Researcher: The target is ribonuclease VapC.

Target sequence: MTAAIFVDTNVLLYALDHADQRKQTAARLWRDALWKSRLGRISFQVLEEFYVQVMKKWPNAREAARGEIRDLLTWQPVEIRGEILERAWRLQDRFQLSFWDALIVAAAQSSSCRYLLTEDLQHDQEIDGLRIVSPFACEPDSLLS

Starting minibinder: MAIKITLKDLLKMVERLKQYKKWAKSGGKIDYLLYFSKAKSIIEAWLEDYKDKKEKEEVVKKLSKKMKTVDEEYKERFKELIELLLQ

Predicted starting complex, target first:
Amino acid sequence: MTAAIFVDTNVLLYALDHADQRKQTAARLWRDALWKSRLGRISFQVLEEFYVQVMKKWPNAREAARGEIRDLLTWQPVEIRGEILERAWRLQDRFQLSFWDALIVAAAQSSSCRYLLTEDLQHDQEIDGLRIVSPFACEPDSLLS
Amino acid sequence: MAIKITLKDLLKMVERLKQYKKWAKSGGKIDYLLYFSKAKSIIEAWLEDYKDKKEKEEVVKKLSKKMKTVDEEYKERFKELIELLLQ
């Protein structure tokens, strides 16, 4: 049984971040596993946040960030459209989520993901049928093999 | 529901393989390994869907051309990727 996994911005950032090598290694392991399984999902909003954060933190990695984004277009990122905004608002109404968290959950649901890979929400909680997974508490093999 | 990785996608990714020595705090070698492990995973995924000999040869040709533009210490990594395609 295999299911799609939606990737949050910080997973992409940790893969580039030499300051925390333990998290970098875990993020790279997840990145590679999602490429190999072809079960990774992402949104344009995540890609845009990633680019902004790289330009802020590591401006000399600008071309690497652009290359990563170009590669991730292969995942056919979710576009944030009105129906996703409506879903995000319903999630805010039903759960105690910031708008940005609700938006990521809504995007994951719209791409039929079972899991959302993120550090920013509580590992192993369930939000409207979406299971939150920390890349630092769970290895890819537990979900992808 | 697995995404599809096309030959066109793979060739574009190969074209972007570069030495990123200026980015890494500890040196460009770590950046280079970052891209090669990803490239290996993508090639492995691609080979599950398409095993056309002609398509494999096109990717090998692109990797070989790119290999000529990098420092000697990185050529071994390109040869490893090529080996995946020739098996």
């Amino acid at each position: 049984m295999t299911a799609a996994i939606f990737v949050d911005t910080n997973v992409l950032l940790y893969a580039l971040d030499h300051a925390d090598q333990r998290k970098q290694t875990a993020a790279r392991l997840w990145r590679d596993a999602l490429w190999k399984s072809r079960l990774g999902r992402i949104s344009f909003q995540v890609l845009e946040e990633f680019y902004v954060q790289v330009m802020k933190k590591w401006p000399n990695a600008r071309e690497a960030a652009r290359g990563e984004i170009r590669d991730l277009l292969t995942w056919q990122p979710v576009e944030i459209r009105g129906e996703i905004l409506e879903r995000a608002w319903r999630l805010q109404d039903r759960f105690q989520l910031s708008f940005w968290d609700a938006l990521i959950v809504a995007a994951a649901q719209s791409s039929s993901c079972r899991y959302l890979l993120t550090e920013d929400l509580q590992h192993d909680q369930e939000i409207d049928g979406l299971r939150i997974v920390s890349p630092f508490a769970c290895e890819p093999d537990s979900l992808l093999s | 529901m697995a995404i599809k990785i096309t030959l066109k996608d793979l060739l574009k990714m190969v074209e972007r393989l570069k030495q990123y020595k200026k980015w890494a705090k500890s040196g460009g070698k770590i950046d280079y390994l970052l891209y090669f492990s990803k490239a290996k995973s993508i090639i492995e995924a691609w080979l599950e869907d398409y095993k056309d000999k002609k398509e494999k040869e096109e990717v090998v040709k692109k990797l070989s051309k790119k290999m000529k533009t990098v420092d000697e210490e990185y050529k071994e990594r390109f040869k490893e990727l090529i080996e995946l395609l020739l098996q």

Modeller: Every structure and binding outcome here is computed, not measured.

Researcher: The first candidate makes D9N and E44Y. Binder Asp9 rests against target Thr74, and Glu44 forms a salt bridge with target Lys36. Is predicted binding lower or higher?

Modeller: Far lower, so the starting design remains the baseline. Asn9 only grazes the target, and Tyr44 finds no lasting partner. Removing acids beside a largely basic surface probably costs attraction, though either edit could be responsible.

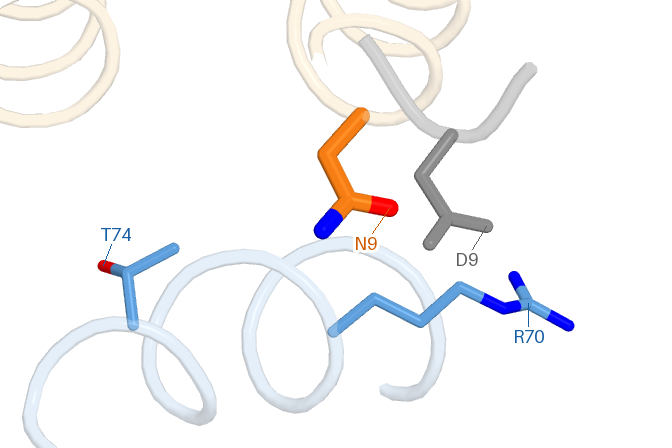
D9N near target Arg70 and Thr74, with the old binder laid onto the new pose (old side chain gray, new orange, target residues blue). In every panel, a dashed line is a polar contact in that particular model; the text goes by what most predictions agree on, which may be fewer bonds.

Researcher: Take I3L, D31Y and E48F. Binder Ile3 pairs backbones with target Arg38 and nestles against Thr74 and Trp75. Asp31 brushes target His18, and Glu48 bridges to Arg38. Where does this candidate stand?

Modeller: Far behind the baseline in the predictions, with no reliable placement on the target. Reshaping position 3 or trading acids for aromatic rings might be the cause, but there are no trustworthy contacts to check.

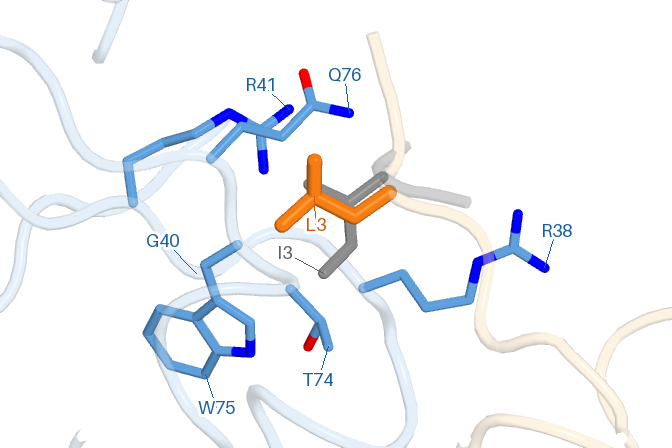
I3L with target Arg38, Thr74 and Trp75.

Researcher: Consider M1T, K22S and S41H. The backbone of binder Met1 hydrogen-bonds to target Arg41, Lys22 has no regular partner, and Ser41 hydrogen-bonds to target Asp32's backbone. Does the candidate gain or lose affinity?

Modeller: It is predicted to lose affinity. Thr1 keeps the backbone bond, and Ser22 skims target Asn60. His41 still touches Asp32 and Lys36 but loses the hydrogen bond, and binder Leu34 loses its own to target Arg31. The ring may be too bulky here.

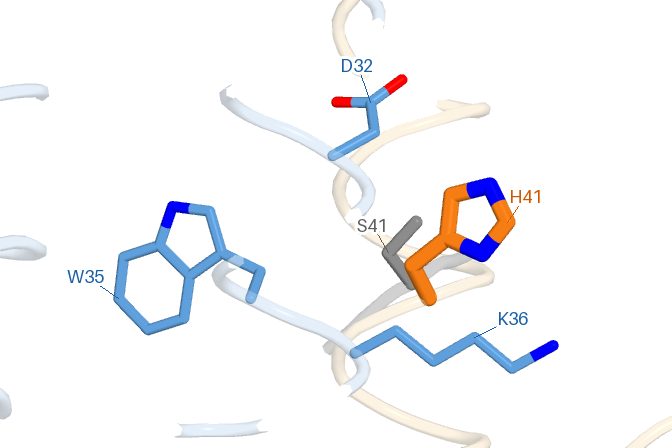
S41H with target Asp32, Trp35 and Lys36.

Researcher: In the binder's second helix, Ile42 leans on target Trp35, while Glu48 pairs with target Arg38. Should I expect I42M with E48L to leave binding intact?

Modeller: Expect a change for the worse. Met42 still reaches Trp35, and Leu48 lies against Arg38 without neutralizing its charge. Binder Lys38 also slips off target Arg31. The missing salt bridge is a plausible cause.

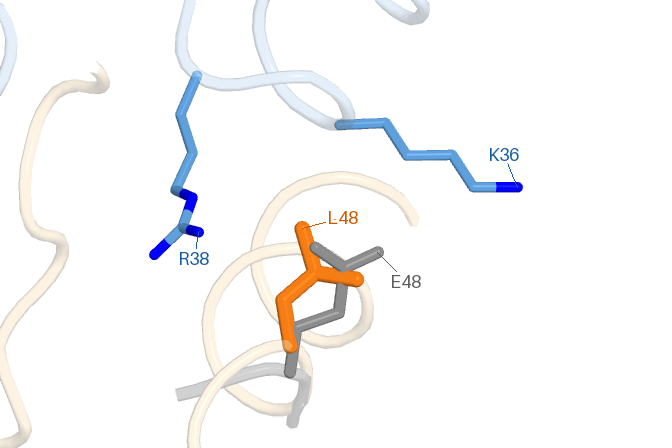
E48L with target Lys36 and Arg38.

Researcher: Now I3M and R16G. Binder Ile3 holds target Arg38 through its backbone, and Arg16, in the first helix, bridges to target Asp71. Should this candidate bind worse than the baseline?

Modeller: Yes, far worse, according to the prediction. Met3 touches Arg38 and Trp75 but loses the backbone bonds and Thr74. Gly16 has no side chain to reach Asp71, and glycine may also loosen the middle of the helix.

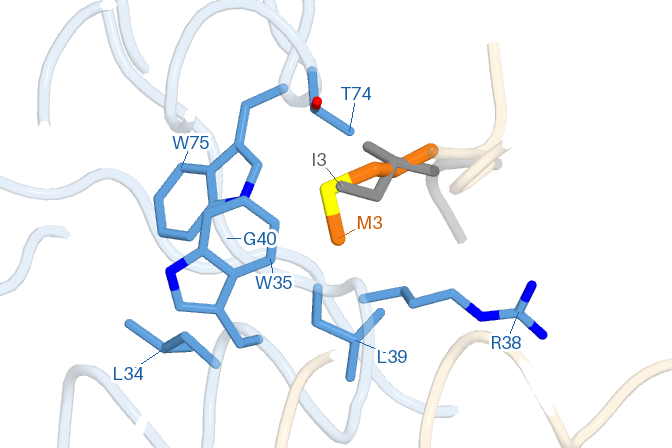
I3M with target Arg38, Thr74 and Trp75.

Researcher: I3T and I42L alter binder Ile3, beside target Thr74 and Trp75, and Ile42, on target Trp35. Can this candidate out-bind the baseline?

Modeller: No, it is predicted to fall far short, without settling into a credible pose. Threonine keeps isoleucine's branching but brings a hydroxyl to a greasy contact, which may matter. So may leucine's different shape.

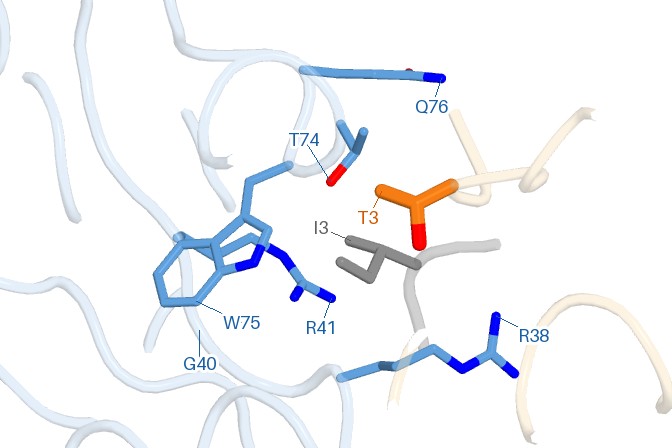
I3T with target Arg38, Thr74 and Trp75.

Researcher: Binder Asp9 touches target Thr74, Ala24 has no stable contact, and Leu34 lies against target Arg28 and Arg31. Is binding lower or higher after D9L, A24L and L34R?

Modeller: Predicted binding is much lower. Leu9 reaches target Trp35 and Asp71, and Leu24 stays unengaged. Arg34 puts a positive charge beside Arg28, where repulsion is likely. Binder Ile3 also loses its backbone pairing with target Arg38.

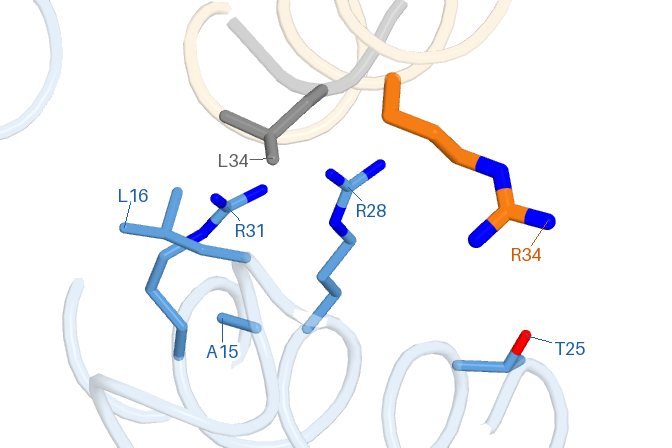
L34R with target Arg28 and Arg31.

Researcher: Next come K25V, A45L and E48D. Binder Lys25 has no fixed partner, Ala45 sits against target Lys36 and Arg38, and Glu48 bridges to that arginine. Where does this one rank?

Modeller: Far behind, with no dependable complex predicted. Leucine may overfill the space at position 45, and aspartate keeps the charge but shortens the reach. Both explanations are inferences.

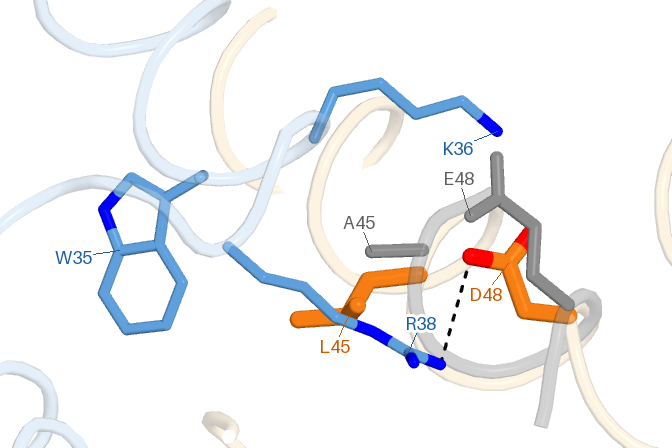
A45L and E48D with target Trp35, Lys36 and Arg38.

Researcher: Binder Lys38 lies across target Trp35 and bridges to Glu68 and Asp71. Binder Glu48 and Asp49 both pair with target Arg38. Do K38D, E48P and D49L together gain or lose affinity?

Modeller: They lose a great deal of predicted affinity, and the binder's position becomes uncertain. Asp38 would face two acids, the target's Arg38 would lose both acidic partners, and proline could disrupt the helix end.

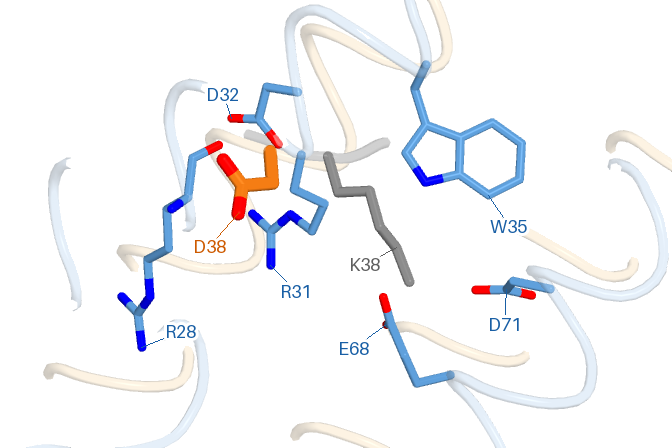
K38D, laid onto the earlier design's pose, with target Trp35, Glu68 and Asp71.

Researcher: What about K4S, A45F and E48A? Binder Lys4 grazes target Thr74, while Ala45 and Glu48 both meet target Arg38. Does binding stay intact?

Modeller: It is predicted to worsen sharply. The binder shifts, Phe45 lands on target Thr74 and Gln76, and Ser4 and Ala48 have no lasting contacts. Binder Met1 and Ile3 lose backbone bonds to the target. The ring probably cannot fit where alanine sat.

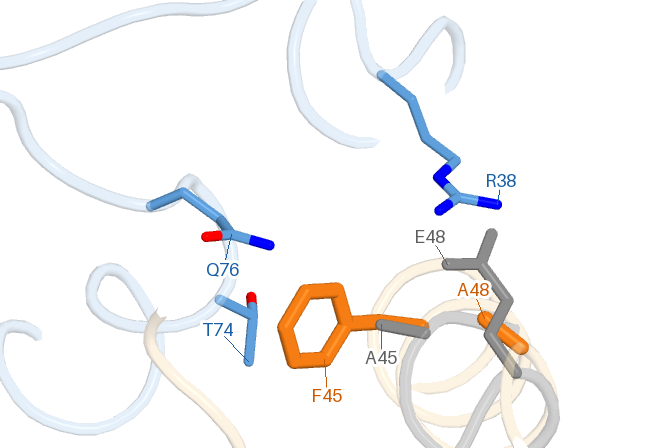
A45F and E48A with target Arg38, Thr74 and Gln76, the old binder laid onto the new pose.

Researcher: Take K29E and L34S. Binder Lys29 has no consistent contact, and Leu34 rests on target Arg28 and Arg31. Should this candidate bind worse?

Modeller: No, it is predicted to bind better, and both edits enter the baseline. Ser34 hydrogen-bonds to both arginines and keeps the backbone bond to Arg31. A small hydroxyl seems to suit them better than leucine or another arginine. Glu29 stays unengaged but could help through overall charge, so the credit cannot be divided.

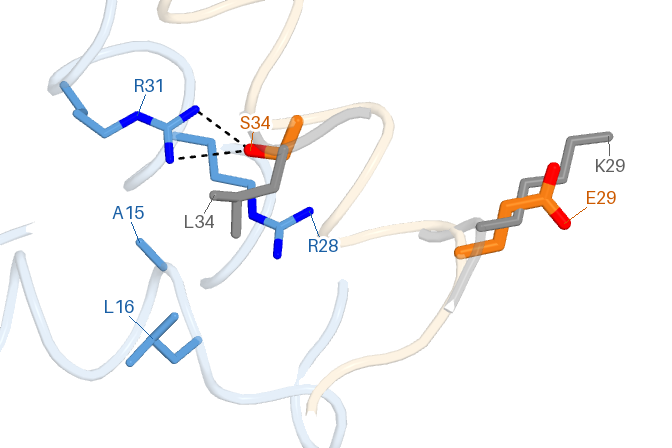
L34S and K29E, with target Arg28 and Arg31.

Researcher: In this baseline, binder Met13 touches target Trp35, Asp71 and Thr74, while Asp31 hydrogen-bonds to target His18 and bridges to Arg28. Can M13F with D31E out-bind it?

Modeller: No, the prediction is about a tie, so neither edit is kept. Phe13 retains only Asp71, and Glu31 keeps the salt bridge but releases His18. Binder Glu48 gains contact with target Arg38. Preserving the charge pair may explain the tolerance.

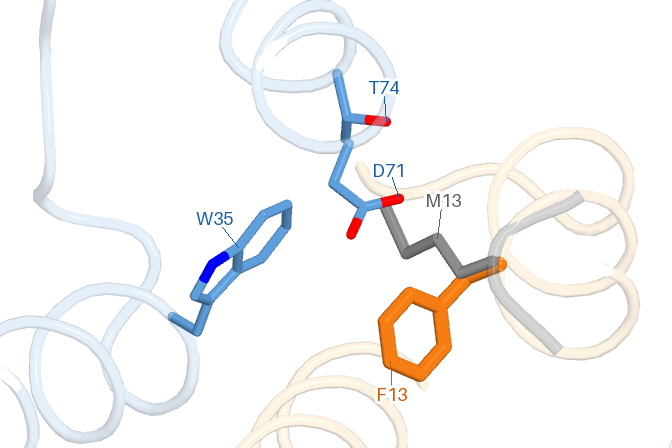
M13F with target Trp35, Asp71 and Thr74.

Researcher: Binder Ile3 still meets target Arg38, Thr74 and Trp75, and Ile30 just brushes target Arg28. Is binding lower or higher after I3V and I30M?

Modeller: Neither; predicted binding is essentially the same, and the baseline stays. Val3 keeps those contacts and the backbone pairing, while Met30 remains marginal. Valine, like isoleucine, is nonpolar and branches next to the backbone, a combination that leucine, methionine and threonine lack.

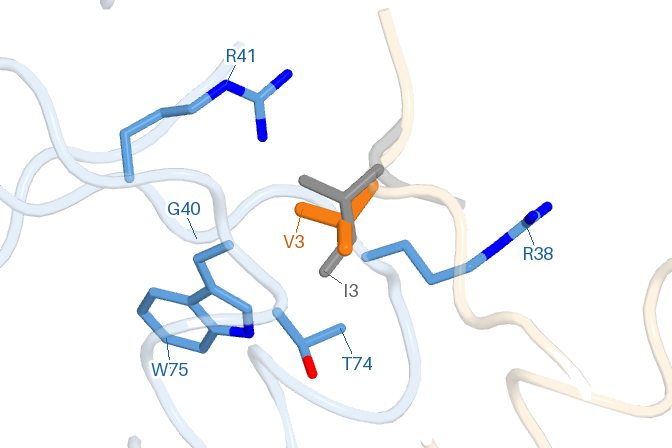
I3V with target Arg38, Thr74 and Trp75.

Researcher: R16Q, E44F and D49S replace binder residues that bridge to target Asp71, Lys36 and Arg38, respectively. Where does that candidate stand?

Modeller: Far behind in predicted binding. Gln16 hydrogen-bonds to Asp71 and the backbone of target Gly67, Phe44 leans on Lys36, and Ser49 drifts out of contact. Neutral contacts apparently do not make up for the lost charge pairs.

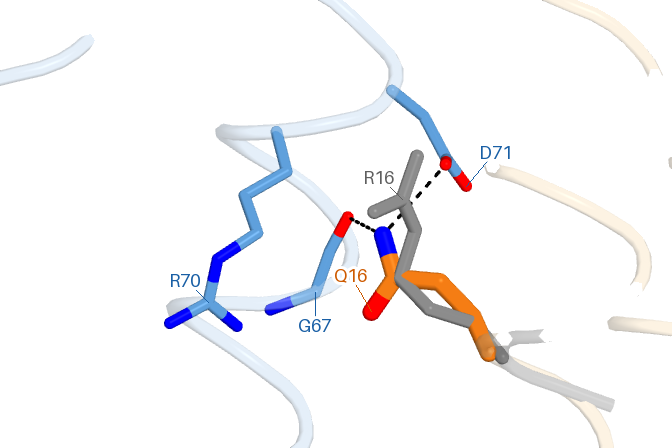
R16Q with target Gly67, Arg70 and Asp71.

Researcher: Now Y35V and K38A. Binder Tyr35 skims target Ala64, and Lys38 spans target Arg31 and Trp35 while bridging to Glu68 and Asp71. Is affinity gained or lost?

Modeller: Much predicted affinity is lost. Val35 holds no contact, Ala38 only grazes target Arg31 and Asp32, and binder Met13 leaves Trp35 and Thr74. Lysine is the likelier loss, since it supplies both a long nonpolar stem and a positive tip.

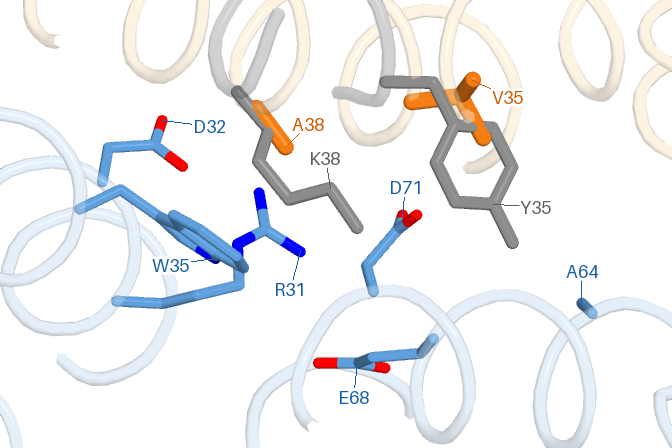
K38A and Y35V with target Trp35, Ala64, Glu68 and Asp71.

Researcher: Binder Ala2 touches target Arg38, Gln19 has no regular partner, and Ala45 sits against target Lys36 and Arg38. Should I expect A2P, Q19D and A45G to change binding?

Modeller: Yes, for the better in the prediction, and all three join the baseline. Pro2 stays on Arg38 and may stiffen the opening loop, while Asp19 remains unengaged. Gly45 makes a backbone hydrogen bond to Arg38, perhaps because dropping the methyl lets it approach. No edit is isolated.

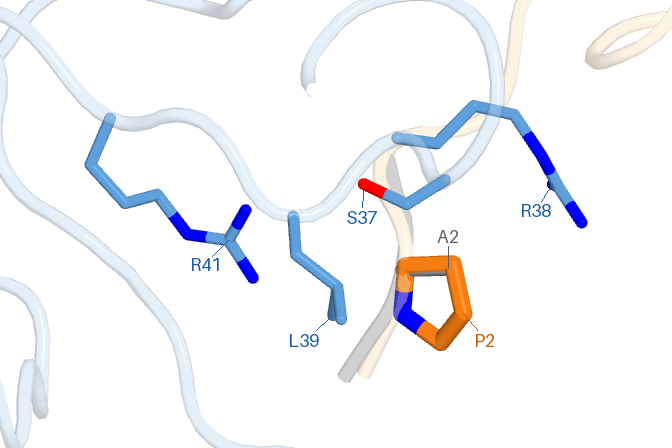
A2P with target Ser37, Arg38, Leu39 and Arg41.

Researcher: Consider Y20R, K38P and S41T. Binder Tyr20 now lacks a stable contact, Lys38 bridges to target Glu68 and Asp71, and Ser41 hydrogen-bonds to target Asp32's backbone. Should this bind worse?

Modeller: Yes, it is predicted to bind far worse. Arg20 finds no partner, and Thr41 touches target Asp32 and Lys36 without the hydrogen bond. Pro38 keeps only target Arg31, giving up both salt bridges and Trp35, and probably strains its helix.

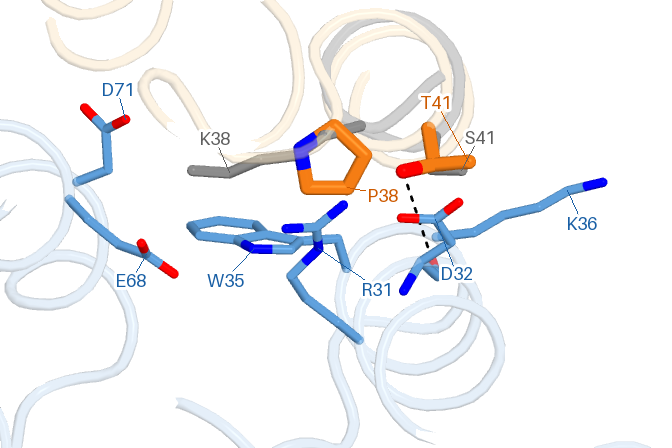
K38P and S41T with target Arg31, Asp32, Trp35, Glu68 and Asp71.

Researcher: Binder Gly27 brushes target His18, Ser41 bonds to target Asp32, and Lys68, in the third helix, has no lasting contact. Can G27Y, S41A and K68S out-bind the baseline?

Modeller: No, they roughly tie in the prediction and are not kept. Tyr27 hydrogen-bonds to target Leu16's backbone and touches His18, Trp58 and Ala61, while Ser68 stays unengaged. Ala41 still meets Asp32 but loses the hydrogen bond. Either that bond matters less than small size, or tyrosine compensates.

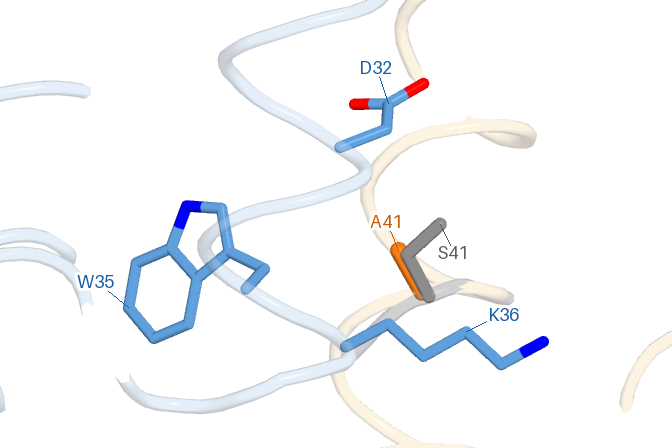
S41A with target Asp32, Trp35 and Lys36.

Researcher: Which design is best overall?

Modeller: The baseline carrying A2P, Q19D, K29E, L34S and A45G. It is predicted to bind better than the start, with a confidently modelled interface.

Final sequence: MPIKITLKDLLKMVERLKDYKKWAKSGGEIDYLSYFSKAKSIIEGWLEDYKDKKEKEEVVKKLSKKMKTVDEEYKERFKELIELLLQ

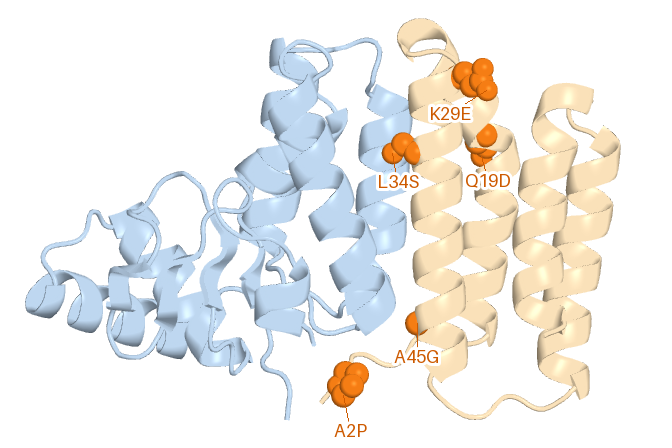
The whole final complex, with the target pale blue, the binder pale orange and side chains that differ from the start as orange spheres.

Researcher: What does this target want from a binder?

Modeller: The predictions favor isoleucine or valine at binder position 3, pairing backbones with target Arg38 beside Thr74 and Trp75. Binder Ile5, Met13 and Ile42 provide nonpolar cover for target Trp35.

They also favor matched charges: binder Lys38 and Arg16 facing the target's Glu68 and Asp71 patch, and acids at binder positions 31, 44 and 49 facing target Arg28, Lys36 and Arg38. Every candidate replacing binder Asp9 or Glu48 fares worse too, although Glu48's salt bridge is absent from the final model.

Where the second helix runs close to the target, small residues are preferred: serine at 34, serine or alanine at 41, and glycine at 45. The predictions disfavor bulk at 41 and 45, positive charge at 34, proline within that helix, and stripping out salt bridges. Since every candidate combines edits, these preferences for individual positions remain inferences.